# Side-chain swaps in a minibinder against a bacterial NUDIX hydrolase

The starting design was a 64-residue minibinder that set two helices against a patch of strand and loop on a bacterial NUDIX family hydrolase. All structures and binding effects described here were predicted by computation, and none was measured in a laboratory.

Target sequence: MAQKISVTVDSVVFCKANNQFKVLLIQRKNEPFKDEWALPGGFVNEGENLETAAKRELLEETGVEVKSMQQVQAFGEPGRDPRGHTISIAFLSRIFCEEHLKPSDDAKDAQWFAIEKLHSMKLAFDHDEIINVAQQFL

Starting binder sequence: QPPYTEEQAQEMGEDFLVAFEAAAEREVAALGGGEEQEEARRRFAGIRRSLVRFFQRLLARLYR

In silico complex, binder last:
Amino acid sequence: MAQKISVTVDSVVFCKANNQFKVLLIQRKNEPFKDEWALPGGFVNEGENLETAAKRELLEETGVEVKSMQQVQAFGEPGRDPRGHTISIAFLSRIFCEEHLKPSDDAKDAQWFAIEKLHSMKLAFDHDEIINVAQQFL
Amino acid sequence: QPPYTEEQAQEMGEDFLVAFEAAAEREVAALGGGEEQEEARRRFAGIRRSLVRFFQRLLARLYR
Repeated sequence: MAQKISVTVDSVVFCKANNQFKVLLIQRKNEPFKDEWALPGGFVNEGENLETAAKRELLEETGVEVKSMQQVQAFGEPGRDPRGHTISIAFLSRIFCEEHLKPSDDAKDAQWFAIEKLHSMKLAFDHDEIINVAQQFL
Repeated sequence: QPPYTEEQAQEMGEDFLVAFEAAAEREVAALGGGEEQEEARRRFAGIRRSLVRFFQRLLARLYR
């Protein structure tokens, strides 16, 4: 029986306002981690490049459009996703802070969070680790 | 070659937006009523969005 490993992408989008970095998160609509905050992201479609998937999911879930993103690192610890064995490719972008976000049907909400506030939050999957790694690129 | 790195240019745009927001806040605070203040906030928000688009396009043109 062949093992199935899925590939996802997650986007760490930063902005800086008032000398303070913020990260863009979405509130999950469905299980797993329903109602918890997570990075914008999702499964990579067949035939789809990784950066294309990251930008597509970001736009769909938040209304944020970026022209390019930097690939940061793969996160593949077994068990990181309760749905099955997944490997996520994390992407990074730094944009100017915007007030209007347009969460999609796949997300209940989208908001900017000050990075120092993340320590008091429970994030979905291993997204706290992903943010910590991406933060080193600022 | 541009005179600033992409990171420097990004920070310059961010600093400009901070200064704009501070000036806008002062203008809003000088208005006498809540309705007037909210209208001004909406107008300044629109200008801010235009500035963001301008900076995004400029950076993409220079560094992409």

The interface centred on Phe96, an aromatic residue in a target loop. The binder surrounded it with Gln10, Glu14 and Leu17 from helix 1 and Val52, Phe55, Gln56 and Leu59 from helix 2. On one side, the binder's Gln10 and Glu14 met the target's strand residue Arg94, with Glu14 forming a salt bridge and also resting against target Lys16. On the other, binder Arg48 hydrogen-bonded to the backbone of target Cys97, and binder Val52 lay against target Glu98.

## Round 1: E14W/R48K

With E14W/R48K, the design was far less likely to bind, by the model, and found no reliable placement on the target. Tryptophan put a bulky, neutral ring where the binder's Glu14 had paired with target Arg94. Lysine at binder position 48 lacked the guanidinium group with which arginine could reach the target's Cys97 backbone. Either change may have been responsible, and neither was kept.

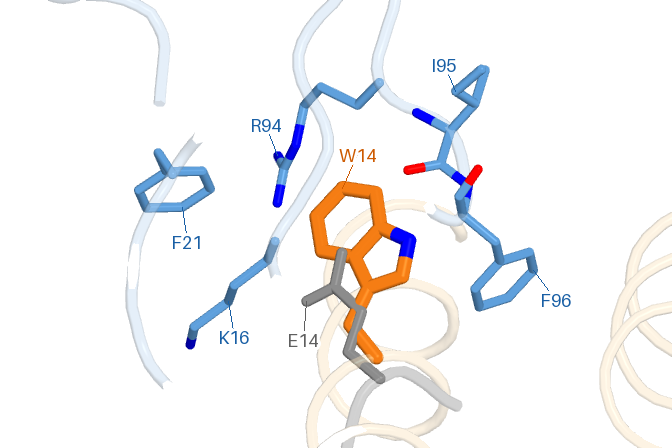
E14W is shown with the old side chain in gray, the new one in orange and target residues, including Lys16, Arg94 and Phe96, in blue. Each close-up shows one of several predicted models, with close polar atoms joined by dashes; a bond that most other predictions lack is treated as absent in the text.

## Round 2: E14H/L59P

The modelled interaction got much weaker when E14H/L59P was made in the starting design. No dependable bound arrangement emerged. Histidine removed the negative charge facing target Arg94, while proline replaced a binder leucine that had touched target Phe96. Proline cannot donate a backbone hydrogen bond, so it may also have distorted helix 2.

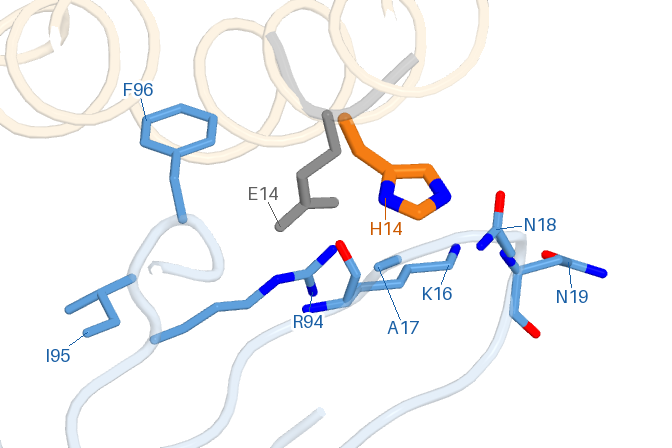
E14H is laid onto the earlier design's pose, near target Lys16, Arg94 and Phe96.

## Round 3: E14Q/L17F

E14Q/L17F was predicted to diminish binding sharply relative to the start, leaving the binder's position uncertain. Glutamine kept the size of the binder's Glu14 without its charge. Phenylalanine put a larger, rigid side chain where binder Leu17 had met target Phe96. Crowding of that ring is plausible, though this round could not separate the two swaps.

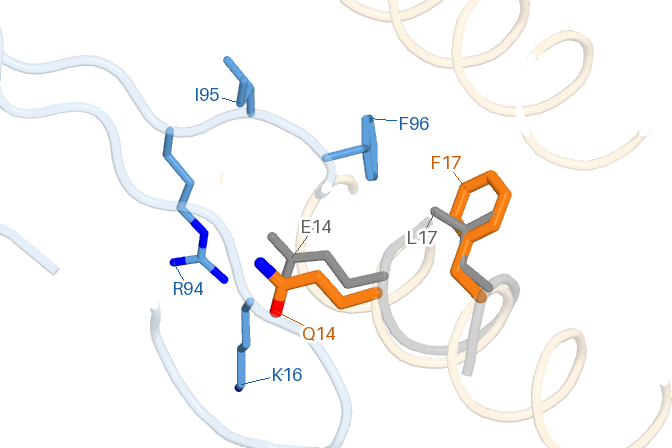
E14Q/L17F is overlaid on the earlier design's pose beside target Lys16, Arg94, Ile95 and Phe96.

## Round 4: V52R/F55I

The helix 2 pair V52R/F55I made binding far less likely, by the model, so the starting design stayed in place. Both original binder residues had lain against target Phe96, and the variant had no convincing docked position. Arginine brought a long, charged chain into a small hydrophobic site, and isoleucine removed an aromatic face. Together they probably spoiled the surface around the target's ring, despite the opposite charge available on target Glu98.

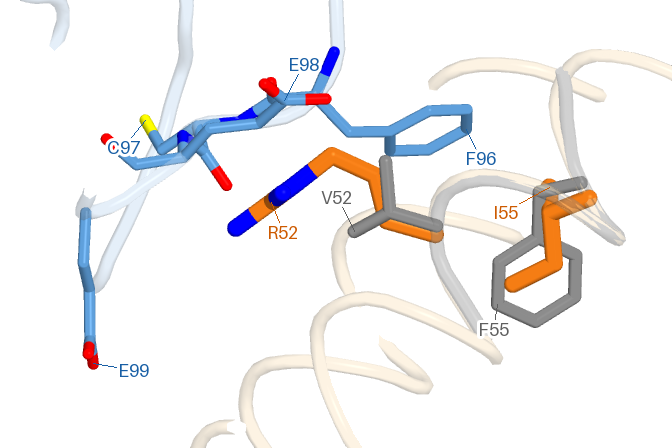
V52R/F55I is placed on the earlier design's pose, with target Phe96, Cys97, Glu98 and Glu99.

## Round 5: Q10F/V18N

The modelled interaction got stronger with Q10F/V18N, and this variant became the best design so far. The binder's Gln10 had touched target Arg94 and Phe96, and Phe10 kept both contacts while also reaching Ile95. A flat, nonpolar ring suits such a site because it can lie along both an arginine side chain and another aromatic ring.

Binder position 18 stayed at the margin, where valine had grazed the target's Asn18 and asparagine now grazed its Ala17 as well. The broader packing at position 10 seems the likelier cause, although it was not tested alone. The binder's Glu21 also came close to target Glu99, a potentially repulsive pairing.

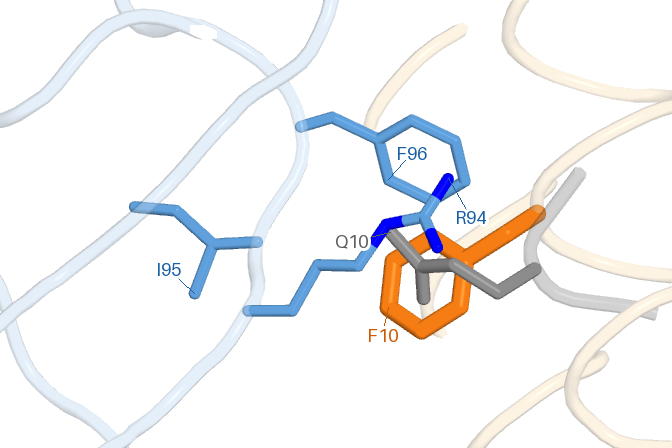
Q10F is shown against target Arg94, Ile95 and Phe96.

## Round 6: G13A/E14V

Added to the round 5 design, G13A/E14V was predicted to diminish binding and was dropped. The binder's Ala13 made fuller contact with target Phe96 than glycine had. Its Val14 still touched target Lys16 but lost Phe96 and the salt bridge to Arg94.

The binder shifted. Its Glu11 took over target Arg94, and its Glu21 left target Glu99 for the backbone of target Asn18. On helix 2, Arg48 traded the target's Cys97 backbone for a salt bridge with Glu98, and Phe55 came away from target Phe96. The new polar contacts apparently did not repay what was lost around the central loop.

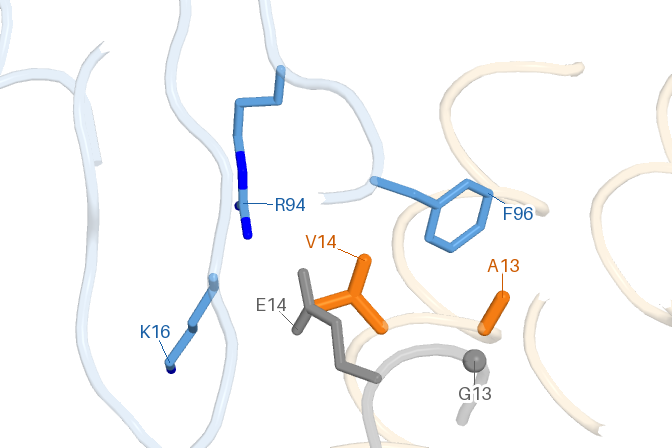
G13A/E14V is shown with target Lys16, Arg94 and Phe96.

## Round 7: A9I/L17R

By the model, A9I/L17R was less likely to bind than the best design so far, and its placement was unresolved. The binder's Ala9 had only brushed target Phe96, whereas Leu17 had sat firmly against it. Arginine may have been costly to bury there, and the larger isoleucine may have lacked room.

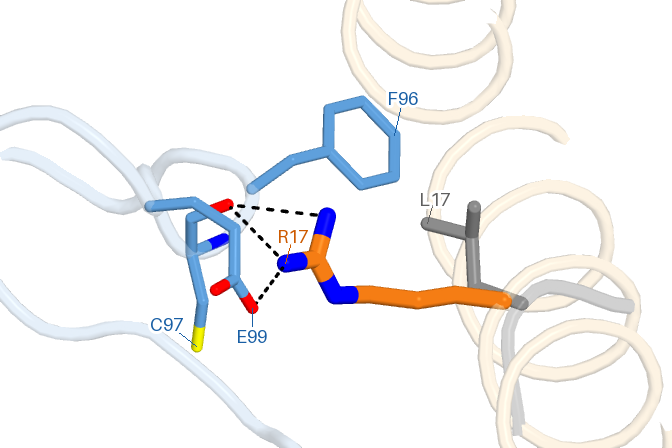
L17R is shown near target Phe96, Cys97 and Glu99.

## Round 8: F10I/R48H

F10I/R48H greatly weakened the modelled interaction, and no trustworthy complex was obtained. Isoleucine is hydrophobic but lacks the broad face that binder Phe10 had spread across target Arg94, Ile95 and Phe96. Histidine is shorter than the binder's Arg48, which in the round 5 design bonded to the target's Cys97 backbone and touched Glu99. Both flanks of the site may therefore have loosened together.

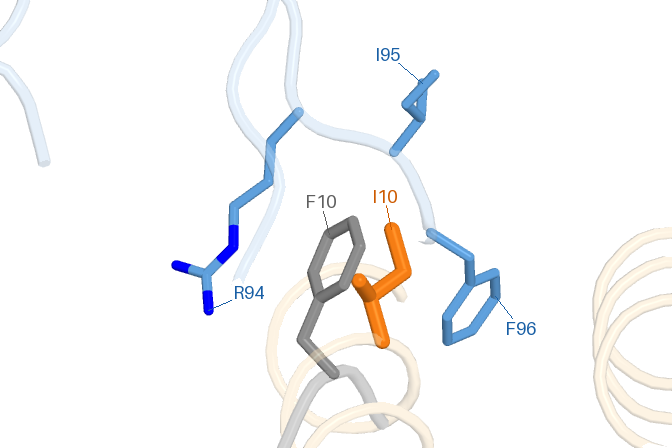
F10I is shown beside target Arg94, Ile95 and Phe96.

## Round 9: F10W/L17W

A large drop in predicted binding followed F10W/L17W. The binder's Phe10 and Leu17 had both been in contact with target Phe96, and with two tryptophans the binder had no settled position. The added bulk probably exceeded the space around that ring, though either swap could have been enough.

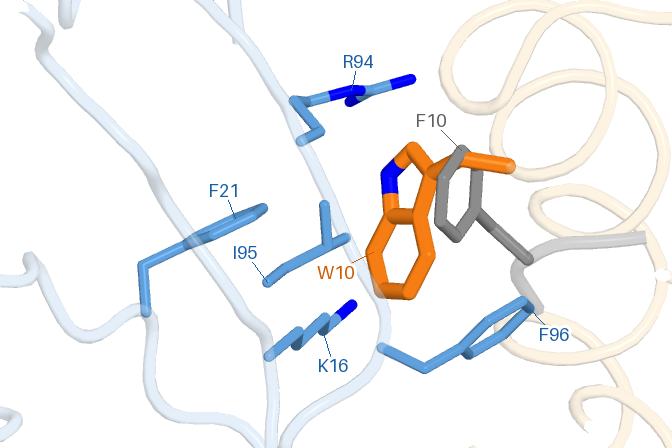
F10W is shown among target Lys16, Phe21, Arg94, Ile95 and Phe96.

## Round 10: F10I/R48Y

The design carrying F10I/R48Y was much less likely to bind, by the model, and could not be placed with confidence. As in round 8, it gave up both the ring facing target Ile95 and the arginine reaching target Cys97. Tyrosine in place of histidine did not rescue the combination. That fits a cost from the shared Ile10, from the missing Arg48, or from both.

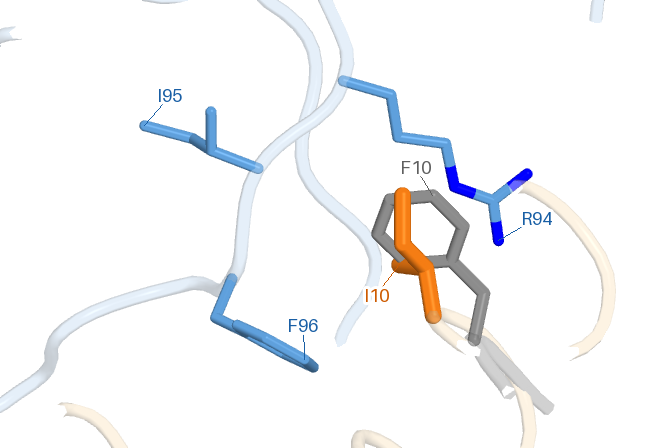
F10I is shown facing target Arg94, Ile95 and Phe96.

## Round 11: F10T/A45H

F10T/A45H was predicted to diminish binding severely, with no clear binding mode remaining. The binder's Ala45, on helix 2, had made no lasting contact with the target. Suspicion therefore falls mainly on the small, polar threonine, which could hardly cover target Arg94 through Phe96 as phenylalanine had. An effect of the new histidine cannot be excluded.

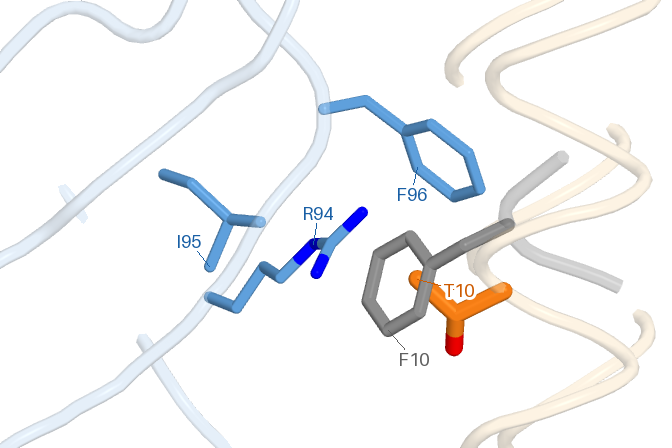
F10T is shown next to target Arg94, Ile95 and Phe96.

## Round 12: R48K/R49P

With R48K/R49P, the modelled interaction got weaker. The binder's Lys48 kept the positive charge but held neither the hydrogen bond to target Cys97 nor the contact with Glu99. Position 49 did not engage the target steadily before or after, although proline there could have strained helix 2. Elsewhere, binder Asn18 settled against target Ala17 and binder Glu21 moved away from target Glu99, evidently without making up the difference.

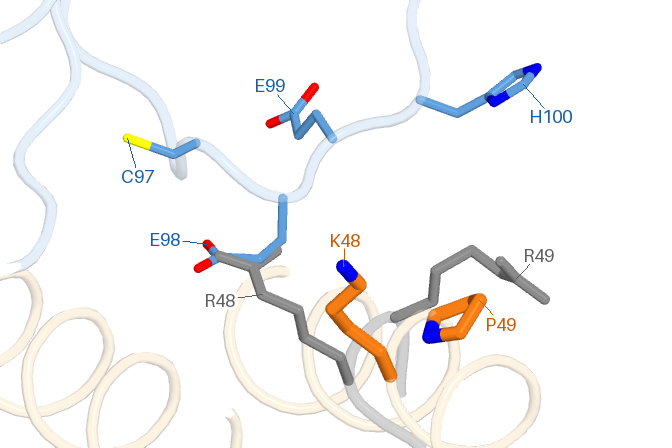
R48K/R49P is shown with target Cys97, Glu98, Glu99 and His100.

## Round 13: N18Y/Q56K

Predicted binding was essentially unchanged by N18Y/Q56K, so the round 5 design remained the best so far. The binder's Tyr18 lay against the target's loop residues Asn18 and Asn19, where asparagine had made only glancing contact. Binder Lys56 kept glutamine's contact with target Phe96 and added a salt bridge to Glu98.

The binder's Glu21 also left target Glu99 and bonded to the backbone of target Asn18, and the backbone of binder Tyr63 bonded to target Lys67. These contacts look favorable and do not explain the lack of a gain.

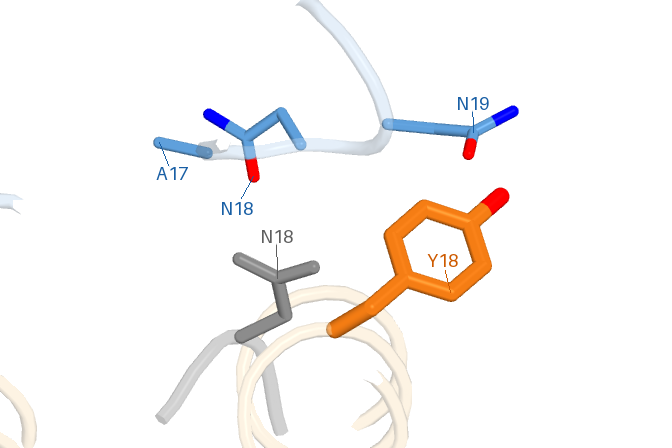
The binder's N18Y is shown beside target Ala17, Asn18 and Asn19.

## Round 14: L17E/L59K

L17E/L59K left the design far less likely to bind, by the model, and without a reliable position on the target. One leucine from each binder helix had rested on target Phe96, and both were now charged residues. Charged groups are costly to take out of water, which probably made them poor partners for a nonpolar ring.

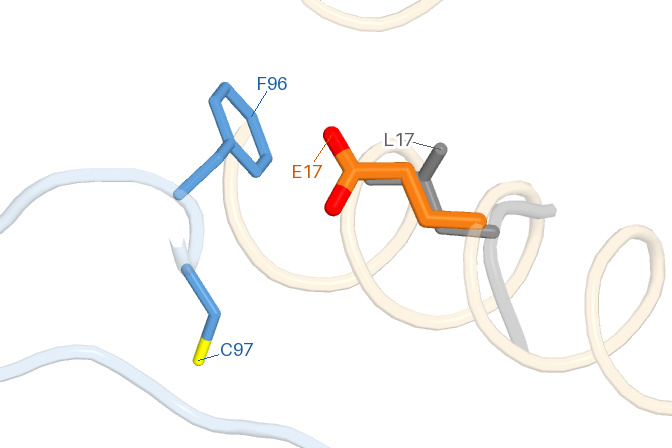
L17E is laid onto the earlier design's pose, next to target Phe96 and Cys97.

## Round 15: E14Q/Q56K

E14Q/Q56K was predicted to boost binding greatly, and both swaps were carried forward in the new best design so far. The binder's Gln14 gave up glutamate's packing and its salt bridge to target Arg94, and instead hydrogen-bonded to the backbone of target Lys16. An amide can donate a hydrogen bond, which a carboxylate cannot. At binder position 56, contact with target Phe96 gave way to a salt bridge with Glu98.

The binder shifted, so that its Glu11 paired with target Arg94 and its Glu6 with target Lys67. Its Glu21 left target Glu99 and bonded to the backbone of target Asn18.

Each swap had appeared before without a gain: E14Q with L17F in the starting design, and Q56K with N18Y. They may work together to favor the shifted arrangement, or their earlier partners may have masked a benefit.

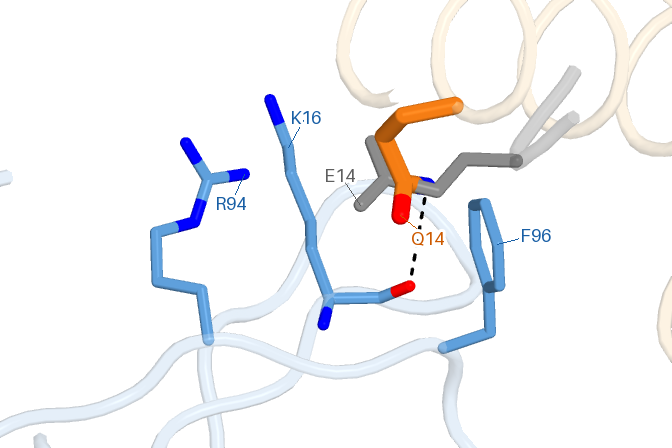
E14Q is shown with target Lys16, Arg94 and Phe96.

## Round 16: E21R/K56M

Compared with the round 15 design, E21R/K56M gave a much weaker modelled interaction. The binder's Met56 touched target Phe96 but could not keep the salt bridge to Glu98. Binder Arg21 took up that partner, abandoning glutamate's contacts with target Ala17 and Asn18.

The binder moved again, losing the links from its Glu6, Glu11 and Gln14 to target Lys67, Arg94 and Lys16, respectively. New salt bridges joined binder Glu7 to target Lys16 and Arg94, and binder Glu11 to target Lys16. The result suggests that one set of charge pairs cannot simply stand in for another.

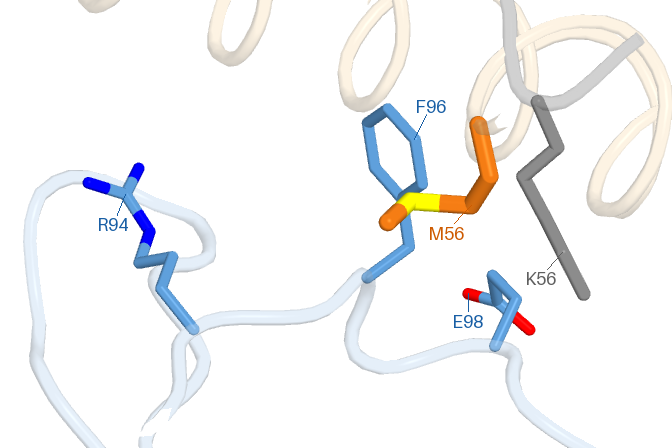
K56M is shown near target Arg94, Phe96 and Glu98.

## Round 17: L59Q/Y63I

Binding became far less likely with L59Q/Y63I, by the model. The binder's polar Gln59 only skimmed target Phe96, where leucine had packed against it. In the loop after helix 2, Ile63 touched target Lys67 without the backbone hydrogen bond that Tyr63 had made. Binder Glu6 also stayed against Lys67 but lost its salt bridge. Although binder Lys56 gained contact with target Phe96, the thinner packing at position 59 and the looser hold on Lys67 may both have mattered.

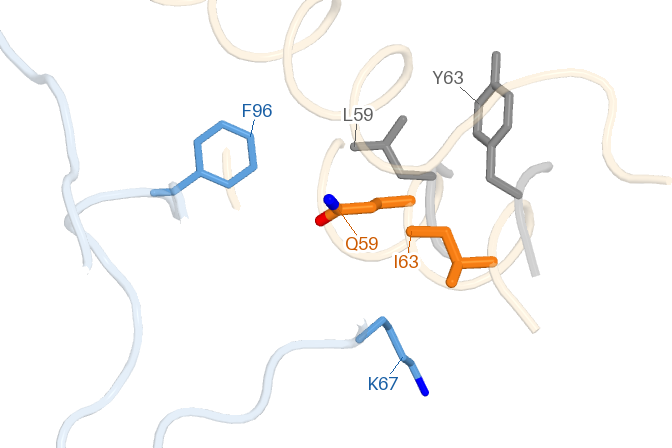
L59Q/Y63I is shown with target Lys67 and Phe96.

## Round 18: F10M/N18Y

F10M/N18Y weakened the modelled interaction sharply, and the binder had no well-defined placement. Flexible methionine replaced the ring that had covered target Arg94, Ile95 and Phe96, while tyrosine replaced an asparagine that just brushed target Lys16. N18Y had been tolerated in round 13, which points toward the loss of Phe10, although tyrosine might fit differently in the shifted arrangement.

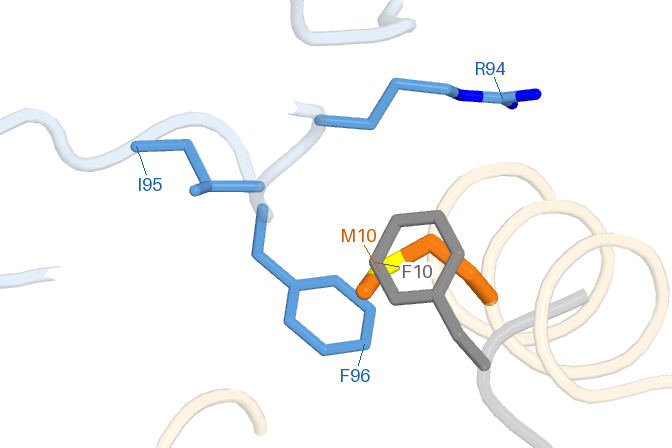
F10M is shown against target Arg94, Ile95 and Phe96.

## The final design: Q10F/E14Q/V18N/Q56K

The best design overall came from round 15 and included the swaps from round 5. By the model, it was far more likely to bind than the start, and its interface was predicted with confidence.

Final binder sequence: QPPYTEEQAFEMGQDFLNAFEAAAEREVAALGGGEEQEEARRRFAGIRRSLVRFFKRLLARLYR

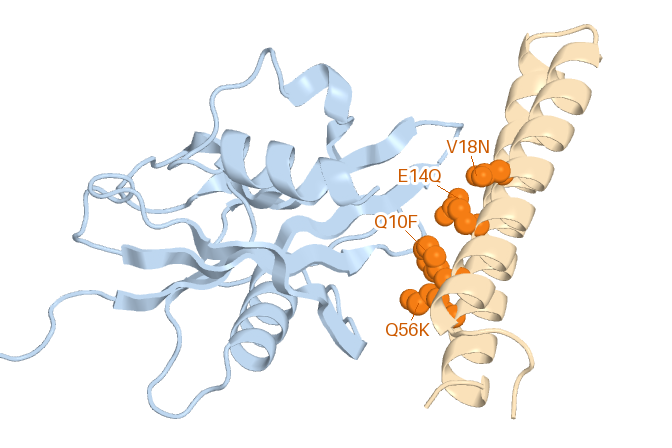
The final complex is shown with the target in pale blue, the binder in pale orange and the side chains that differ from the start as orange spheres.

The predictions favor a binder that encloses target Phe96 with hydrophobic side chains, here Phe10, Leu17, Val52, Phe55 and Leu59. Every variant that replaced one of these fared worse, although swaps always came in pairs, so individual roles are inferred. Phenylalanine was the preferred residue at position 10, where it also covered target Arg94 and Ile95.

Around that core, the predictions favor matched charges, with binder Glu6 and Glu11 facing target Lys67 and Arg94, and binder Lys56 facing target Glu98. They also favor side chains that reach the target's backbone, as binder Gln14, Glu21 and Arg48 did at Lys16, Asn18 and Cys97, along with the bond from the binder's Tyr63 backbone to target Lys67. Gln14 and Lys56 are best kept together, since their predicted benefit appeared only as a pair.

The predictions argue against charged or polar residues in the hydrophobic core, larger rings at positions 10 and 17, proline in helix 2 and replacement of Arg48. Added contacts at the rim did not reliably boost predicted binding, so they should not come at the expense of the packing around target Phe96.